Biochemist: What is the target, and where does the binder sit?

Structural biologist: It is a bacterial Mut7-C RNase domain-containing protein. The site spans helices, a strand and loops, mixing hydrophobic side chains with several arginines.

Biochemist: The target sequence is: MMPCVGQDKEPDREIRFACDAMLGGLARWLRAWGYDAAWRRDISDWELIRLAQRERRVLLSSDQGIFRIGWVRDGDLPALWIPQGMSRQGQLEYVCRHLHLPRREPRCMRCGGALVPVRKEEVWERIPPKTRLWLDAYYQCQRCGQLFWEGTHWQRIERTLQHVAESVPR

The starting minibinder, 67 residues with three helices, is: PPEEALFFMWMLYLIYDDEEEEARRRGAREAARRRIRRRLVEEFAEEVGMDPEEAEELFTRFLEEVQ

Predicted starting complex, target first:
């Protein structure tokens, strides 16, 4: 009964996802939206359930069969069915609306790990030569080491995320 | 270009996957979908100062890894 009122009542800072094999695009958009979303190309249904149980992730799937399994059907394993036929943006909007996901700082699009700022000097040799000339802000994934920066591709991603934010009530 | 170029392609890939899927949903022909890829890879190559043919080869390797 101790309410989450005394803290930010957003346990979704801890909410994480396990996405079925067909939802790789959604997983990456969830990472861009700020959430740890696991995805593997060849994950089977039972592997997905085991991953979700072990790591306490909300299971996302478009496979109706997985929702007939008792633990999922009975609500013992949190899960959300993702309708087929939606665009990537539509899938993101759907999840954000149903789970009330506020937008957060982006996570690594490769693995879902947290991004931290890094000094340009520490990663100089990893930065493409032309990019080095005009961009000073770099981030690195704490989990997989992937580098990121806010170039023109991020600006396109940002516009999509802003459209999602405008279409989903807070 | 070092193996680090593959890491930079994740944002390119996010955009590519979204645009290619949307074109496919509209019933766009394969040639139109190939033009989406070429444009995005060329934009990436220009931004990072990479030869476009090399960027295309790296993106092919990237796609084999993630798809």
């Amino acid at each position: 009964m101790m309410p989450c009122v005394g803290q930010d009542k957003e346990p979704d800072r801890e909410i994480r996802f396990a996405c079925d094999a067909m939802l790789g695009g959604l997983a990456r958009w969830l990472r861009a939206w700020g959430y740890d979303a696991a995805w593997r190309r060849d994950i089977s249904d039972w592997e997905l359930i085991r991953l979700a149980q072990r790591e306490r992730r909300v299971l996302l799937s478009s496979d109706q069969g997985i929702f007939r399994i008792g633990w999922v059907r009975d609500g013992d394993l949190p899960a959300l069915w993702i309708p087929q036929g939606m665009s990537r943006q539509g899938q993101l909007e759907y999840v954000c609306r149903h789970l009330h996901l506020p937008r957060r700082e982006p996570r690594c699009m490769r693995c879902g790990g947290a991004l931290v700022p890094v000094r340009k000097e520490e990663v100089w040799e990893r930065i493409p030569p032309k990019t080095r000339l005009w961009l000073d802000a770099y981030y690195q994934c704490q989990r997989c080491g992937q580098l990121f920066w806010e170039g023109t591709h991020w600006q396109r991603i940002e516009r999509t995320l802003q459209h999602v934010a405008e279409s989903v009530p807070r | 270009p070092p193996e680090e170029a593959l890491f930079f392609m994740w944002m390119l890939y996010l955009i590519y996957d979204d645009e290619e899927e949307e074109a496919r949903r509209r019933g766009a022909r394969e040639a139109a979908r190939r033009r989406i890829r070429r444009r995005l890879v060329e934009e990436f190559a220009e931004e990072v100062g990479m030869d476009p043919e090399e960027a295309e080869e790296l993106f092919t390797r990237f796609l084999e890894e993630v798809q």

What kind of evidence do we have?

Structural biologist: Every structure and outcome here is a computational prediction, and no binding has been measured.

Biochemist: All swaps are in the binder. What do p.Phe7Trp and p.Leu12Asn do together in helix 1?

Structural biologist: Predicted binding is much weaker. Originally, Phe7 rests against target Gln146 and makes a backbone hydrogen bond to it, while Leu12 touches target His153. The new design cannot be placed reliably, so neither the bulkier ring nor the polar asparagine can be singled out.

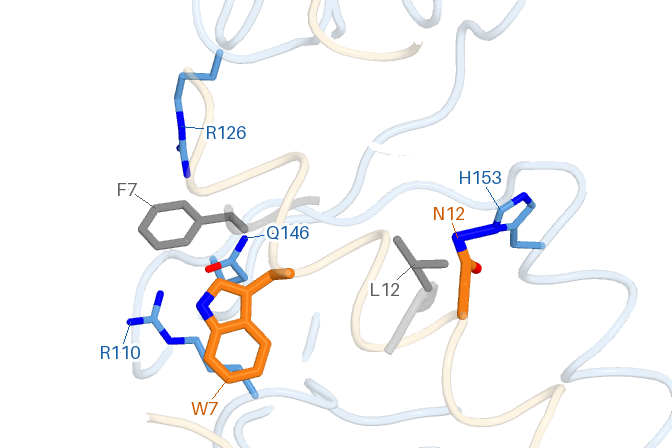
The swaps p.Phe7Trp and p.Leu12Asn, with old side chains gray, new ones orange, and target residues, including Gln146 and His153, blue. Dashes in these pictures mark polar contacts in a single prediction; the text follows the consensus of the predictions, so the two can differ.

Biochemist: What about p.Glu47Val in helix 2 with p.Val66Trp in helix 3?

Structural biologist: The pair greatly weakens predicted binding. Glu47 hydrogen-bonds to target Thr152 and lies against target Trp134, whereas valine only meets target His153. Trp66 reaches target Arg110, where Val66 grazed target Trp39 and Arg41. Losing glutamate's hydrogen bonds may matter, but the effects are entangled.

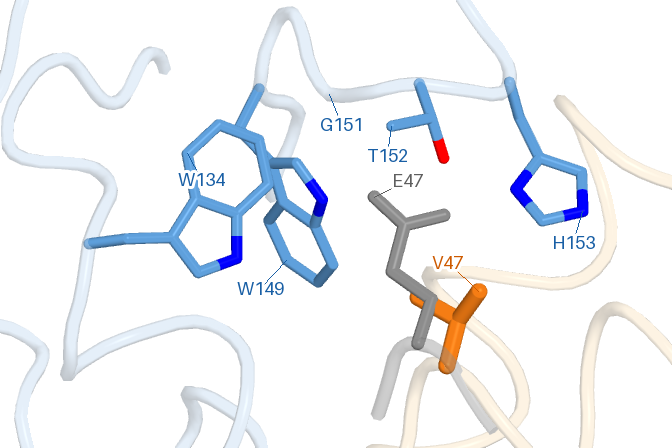
The swap p.Glu47Val beside target Trp134, Thr152 and His153.

Biochemist: And p.Glu43Tyr, in helix 2?

Structural biologist: Predicted binding is far weaker. Tyrosine leans on target His153 and hydrogen-bonds to it, but gives up glutamate's salt bridge with target Arg156. A neutral ring seems a poor substitute for that charge.

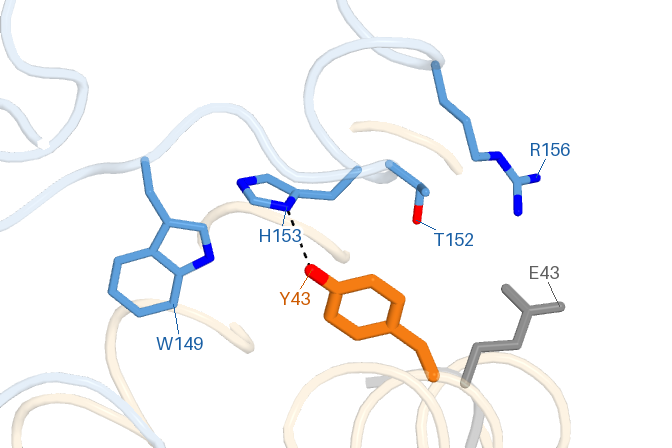
The swap p.Glu43Tyr near target His153 and Arg156.

Biochemist: How does p.Glu21Asn fare in helix 1?

Structural biologist: It leaves predicted binding about the same. Asparagine stays against target Arg88 and adds a hydrogen bond, suggesting that charge is dispensable here. The starting design remains the running best.

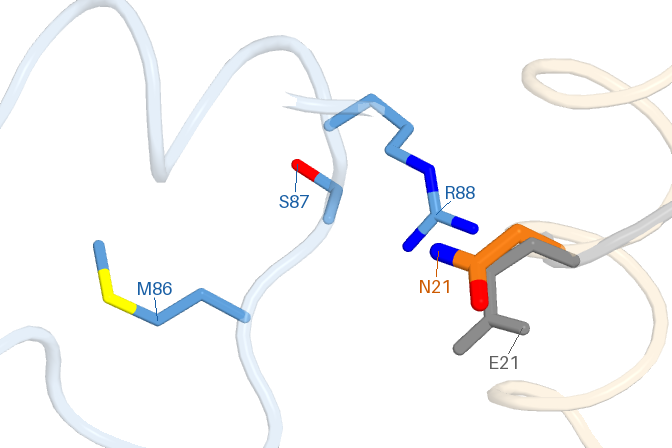
The swap p.Glu21Asn beside target Arg88.

Biochemist: What happens with p.Phe7Pro?

Structural biologist: Predicted binding is stronger, and this becomes the running best. Proline keeps the backbone hydrogen bond to target Gln146 without the old ring's packing, while binder Phe8 and Trp10 both gain contact with target Phe148. Proline restricts the backbone, so it may reseat the early part of helix 1.

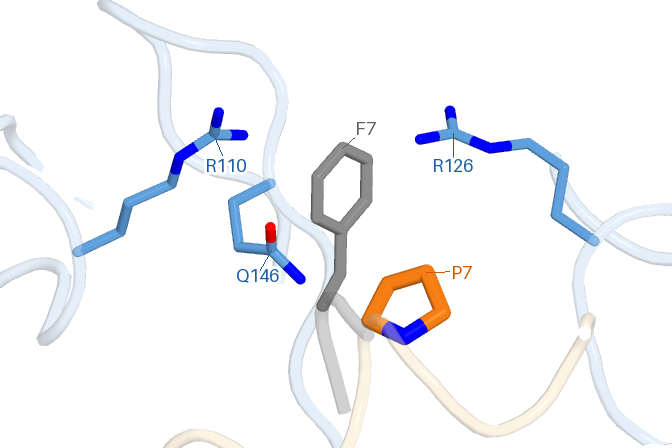
The swap p.Phe7Pro near target Gln146.

Biochemist: With Pro7 carried forward, what does p.Arg25Asn do?

Structural biologist: It makes predicted binding much weaker. From helix 1, Arg25 hydrogen-bonds to the backbone of target Gly85 and lies along target Met86 and Ser87. Asparagine hardly reaches that loop, so it is probably too short.

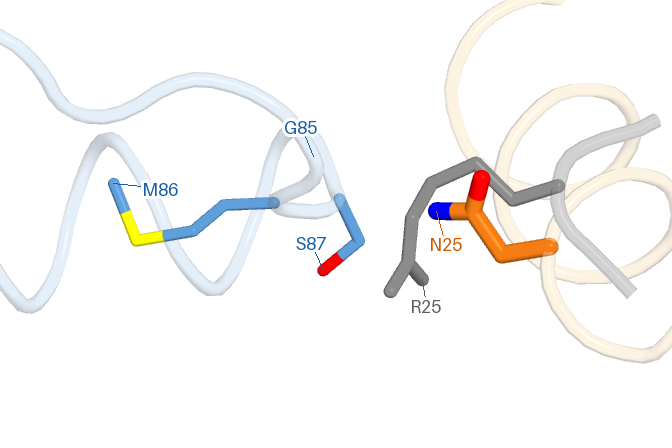
The swap p.Arg25Asn by target Gly85, Met86 and Ser87.

Biochemist: Suppose p.Glu19Phe in helix 1 comes with p.Glu43Trp?

Structural biologist: That design is predicted to bind far more weakly. Position 19 only skims target Arg156 either way. Trp43 meets target Thr152 and His153, but the salt bridge to target Arg156 disappears. This echoes tyrosine at 43, although Phe19 may contribute.

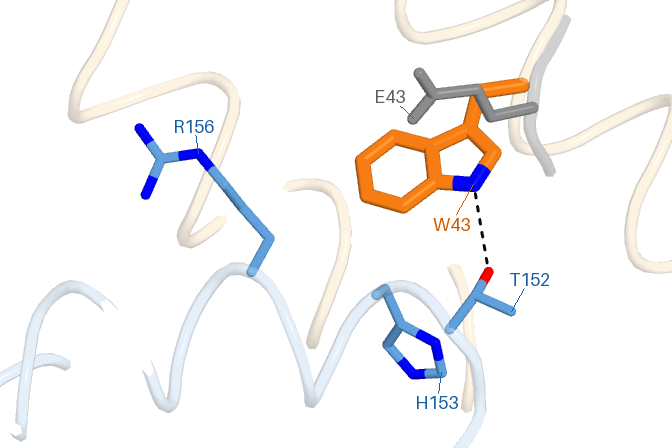
The swap p.Glu43Trp among target Thr152, His153 and Arg156.

Biochemist: What of p.Val48Leu, in helix 2?

Structural biologist: Predicted binding is weaker. Valine touches target Pro128 and Trp149, and leucine keeps only the proline. Binder Phe8 also loses target Leu147 and Phe148, so the longer side chain may crowd that ring.

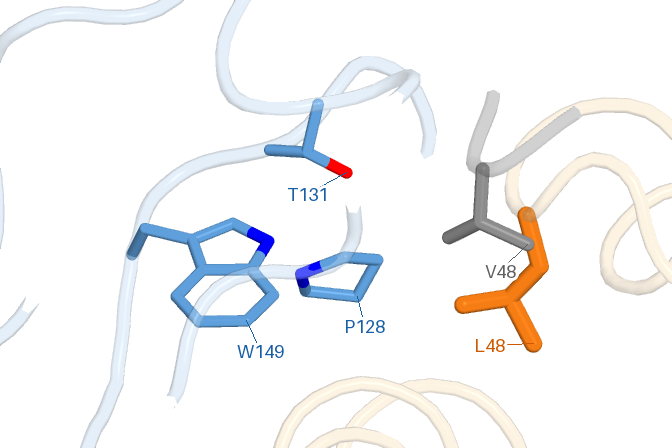
The swap p.Val48Leu beside target Pro128 and Trp149.

Biochemist: How about p.Leu12Phe, p.Leu14Glu, p.Asp17Glu and p.Glu21Asp, all in helix 1?

Structural biologist: Together they sharply weaken predicted binding, and no dependable arrangement emerges. Beforehand, Leu12 touches target His153, Asp17 and Glu21 engage target Arg88, and Leu14 nestles against target Arg28, Trp29 and Ile157. A charge in that largely hydrophobic spot is a plausible but unproven cause.

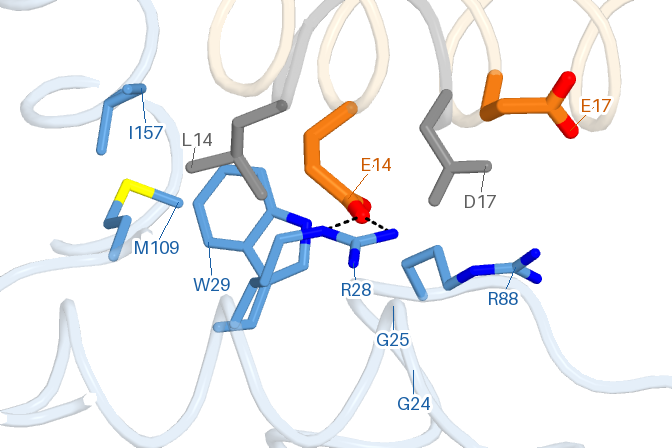
The swaps p.Leu14Glu and p.Asp17Glu with target Arg28, Trp29, Arg88 and Ile157.

Biochemist: And p.Val48Ile with p.Gln67Tyr, at the binder's tail?

Structural biologist: Predicted binding comes out much weaker. Isoleucine, like leucine, keeps target Pro128 but loses target Trp149. Tyr67 lies against target Arg28 and Trp39, replacing a backbone hydrogen bond to target Arg41. Either loss could matter.

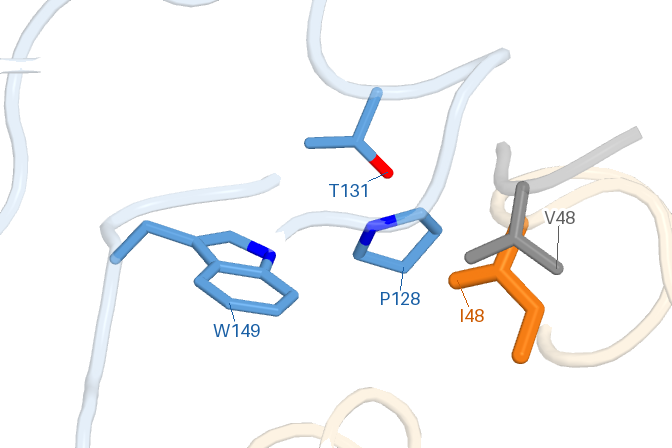
The swap p.Val48Ile near target Pro128 and Trp149.

Biochemist: What does p.Glu4Pro do, early in helix 1?

Structural biologist: Much weaker binding is predicted. Glu4 only brushes target residues 125 to 129, and proline only target Arg126, which explains little. Binder Pro7 loses its hydrogen bond and Phe8 some packing, perhaps because the helix shifts.

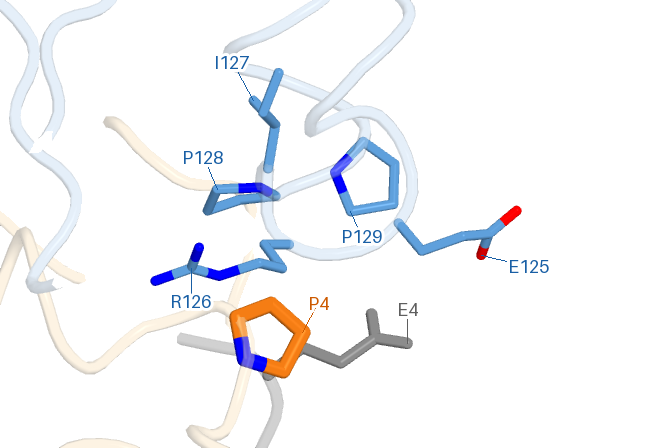
The swap p.Glu4Pro alongside target Glu125 through Pro129.

Biochemist: What comes of combining p.Glu4Asp, p.Ile15Met, p.Asp18Ser and p.Val48Leu?

Structural biologist: Predicted binding weakens greatly. Asp4 gains target Pro128, and Met15 keeps isoleucine's partners, target His153, Arg156 and Ile157. Ser18 hydrogen-bonds to target Trp29, where aspartate simply rested. Leu48 again loses target Trp149 and is unfavorable alone, but the others' shares are unclear.

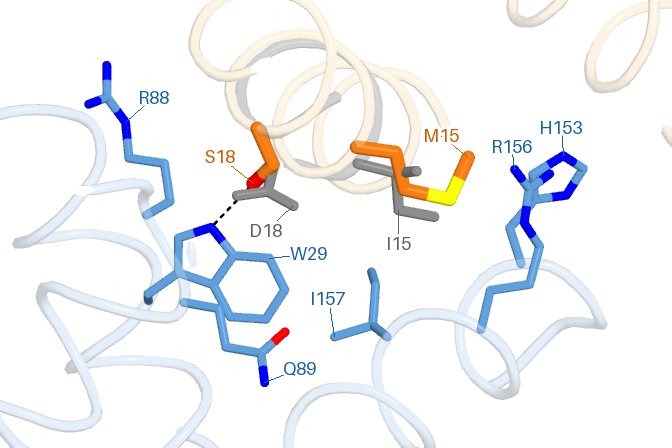
The swaps p.Ile15Met and p.Asp18Ser near target Trp29, Arg88, His153 and Ile157.

Biochemist: And p.Glu21Asp by itself?

Structural biologist: Predicted binding is essentially unchanged, so the swap is not kept. Aspartate stays against target Arg88 and adds a salt bridge, possibly offset by contacts lost at binder Pro7 and Phe8.

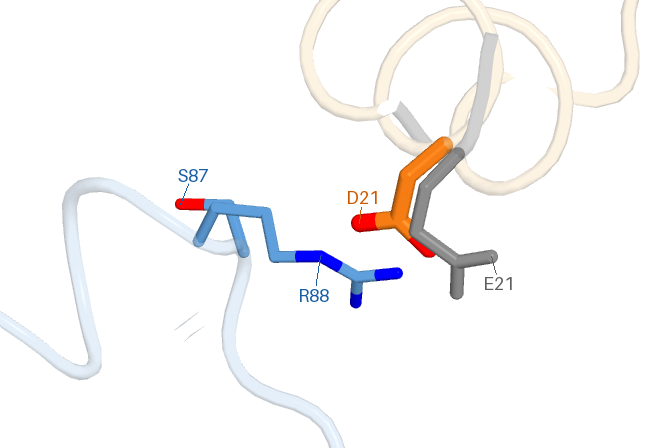
The swap p.Glu21Asp beside target Ser87 and Arg88.

Biochemist: How does p.Phe8Ala do with p.Val48Leu?

Structural biologist: The pair strengthens predicted binding, and both swaps join the running best. Phe8 covered target Pro128, Leu147, Phe148 and Trp149, whereas alanine just grazes the tryptophan. Leu48 touches target Pro128, and Pro7 settles against target Leu147 and Trp149. Since Leu48 alone is unfavorable, shrinking position 8 reverses the result, perhaps by relieving crowding between helices 1 and 2. Ala8 alone is untested.

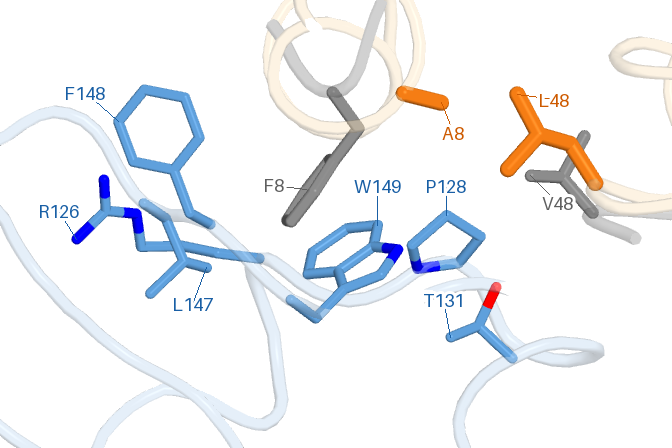
The swaps p.Phe8Ala and p.Val48Leu around target Pro128, Leu147, Phe148 and Trp149.

Biochemist: From there, what about p.Trp10Gln in helix 1?

Structural biologist: Predicted binding hardly moves, and Trp10 stays. Glutamine retains target Met109, Arg110 and Gln146, loses target Phe148, and hydrogen-bonds to target Arg28 as binder Tyr13 stops doing so. These exchanges seem to cancel.

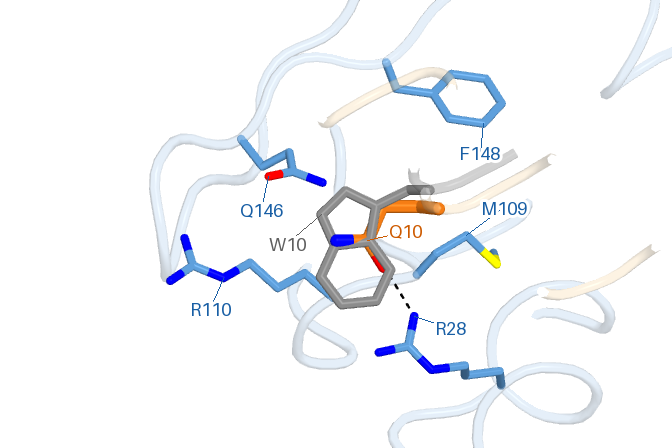
The swap p.Trp10Gln among target Arg28, Met109, Arg110 and Phe148.

Biochemist: What about p.Asp18Ile, p.Glu21Asp, p.Phe44Leu and p.Val66Ile together?

Structural biologist: Binding is predicted to be stronger, making this the running best. Ile18 keeps target Trp29 and trades target Arg88 for Gln89, while Asp21 adds a hydrogen bond to that arginine's backbone. In helix 2, Leu44 gives up phenylalanine's contact with target His153. Ile66 makes a backbone hydrogen bond to target Arg28, where valine only skimmed target Trp39. A hydrophobic neighbor may suit target Trp29, but no single swap can take the credit.

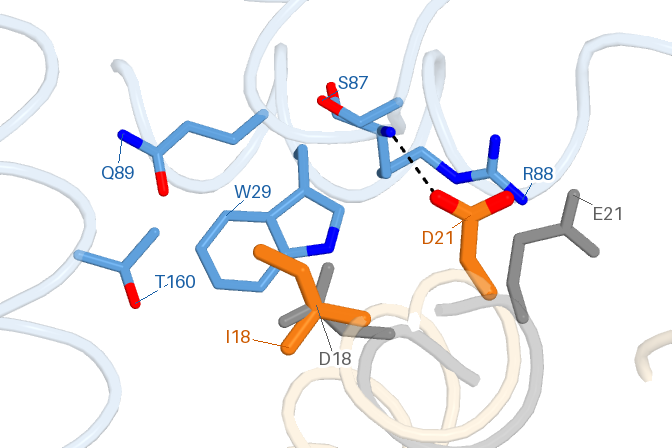
The swaps p.Asp18Ile and p.Glu21Asp near target Trp29, Arg88 and Gln89.

Biochemist: What does p.Leu6Met do in helix 1?

Structural biologist: Predicted binding stays level, so Leu6 remains. Leucine rests on target Gln146 and methionine scarcely reaches it, suggesting that this contact matters little.

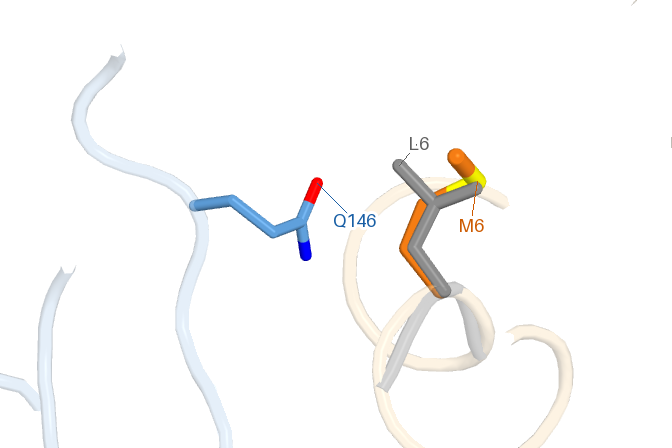
The swap p.Leu6Met beside target Gln146.

Biochemist: And p.Ile66Glu?

Structural biologist: It weakens predicted binding. Glutamate forms a salt bridge with target Arg110, but the backbone hydrogen bond to target Arg28 goes. The new pairing may pull the end of helix 3 out of position.

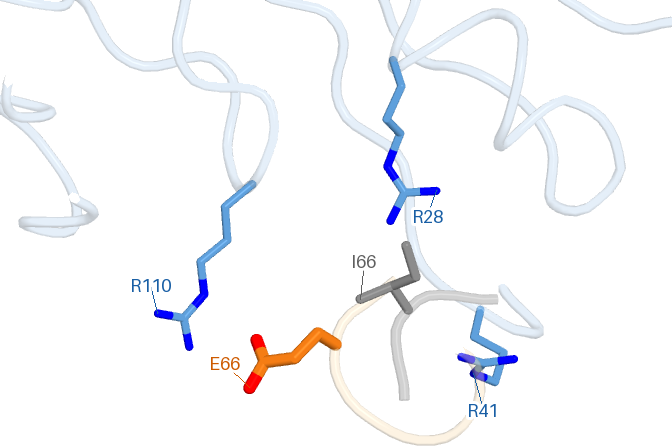
The swap p.Ile66Glu with target Arg28, Arg41 and Arg110.

Biochemist: Which design is best overall?

Structural biologist: The one carrying p.Phe7Pro, p.Phe8Ala, p.Asp18Ile, p.Glu21Asp, p.Phe44Leu, p.Val48Leu and p.Val66Ile. Its predicted binding is much stronger than the starting design's, with a confidently modelled interface.

Its sequence is: PPEEALPAMWMLYLIYDIEEDEARRRGAREAARRRIRRRLVEELAEELGMDPEEAEELFTRFLEEIQ

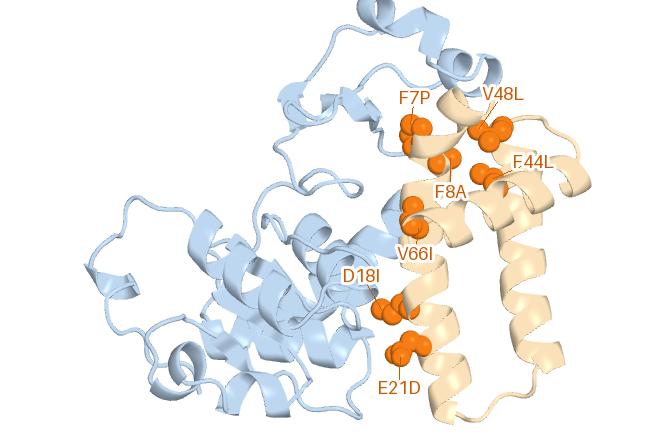
The whole complex, with the target pale blue, the binder pale orange, and side chains that differ from the start as orange spheres.

Biochemist: So what does this target want from a binder?

Structural biologist: The predictions favor a hydrophobic face on helix 1, with Met11, Leu14, Ile15 and Ile18 covering a patch that includes target Trp29, Phe148, Trp154 and Ile157. Around it they favor polar partners: Asp17 for target Arg88, the long Arg25 for the backbone of target Gly85, acidic Glu43 for target Arg156, and Glu47 for target Thr152 and His153. Near target Pro128 and Trp149, fit appears to count more than bulk, with proline at binder position 7, and leucine at 48 when alanine occupies 8.

Binder positions 6, 10 and 21 tolerate the single swaps tried. The predictions argue against proline at 4, shortening Arg25, aromatic rings at 43 and glutamate at 66. Less certainly, because other swaps came along, they discourage a charge at 14 and valine at 47.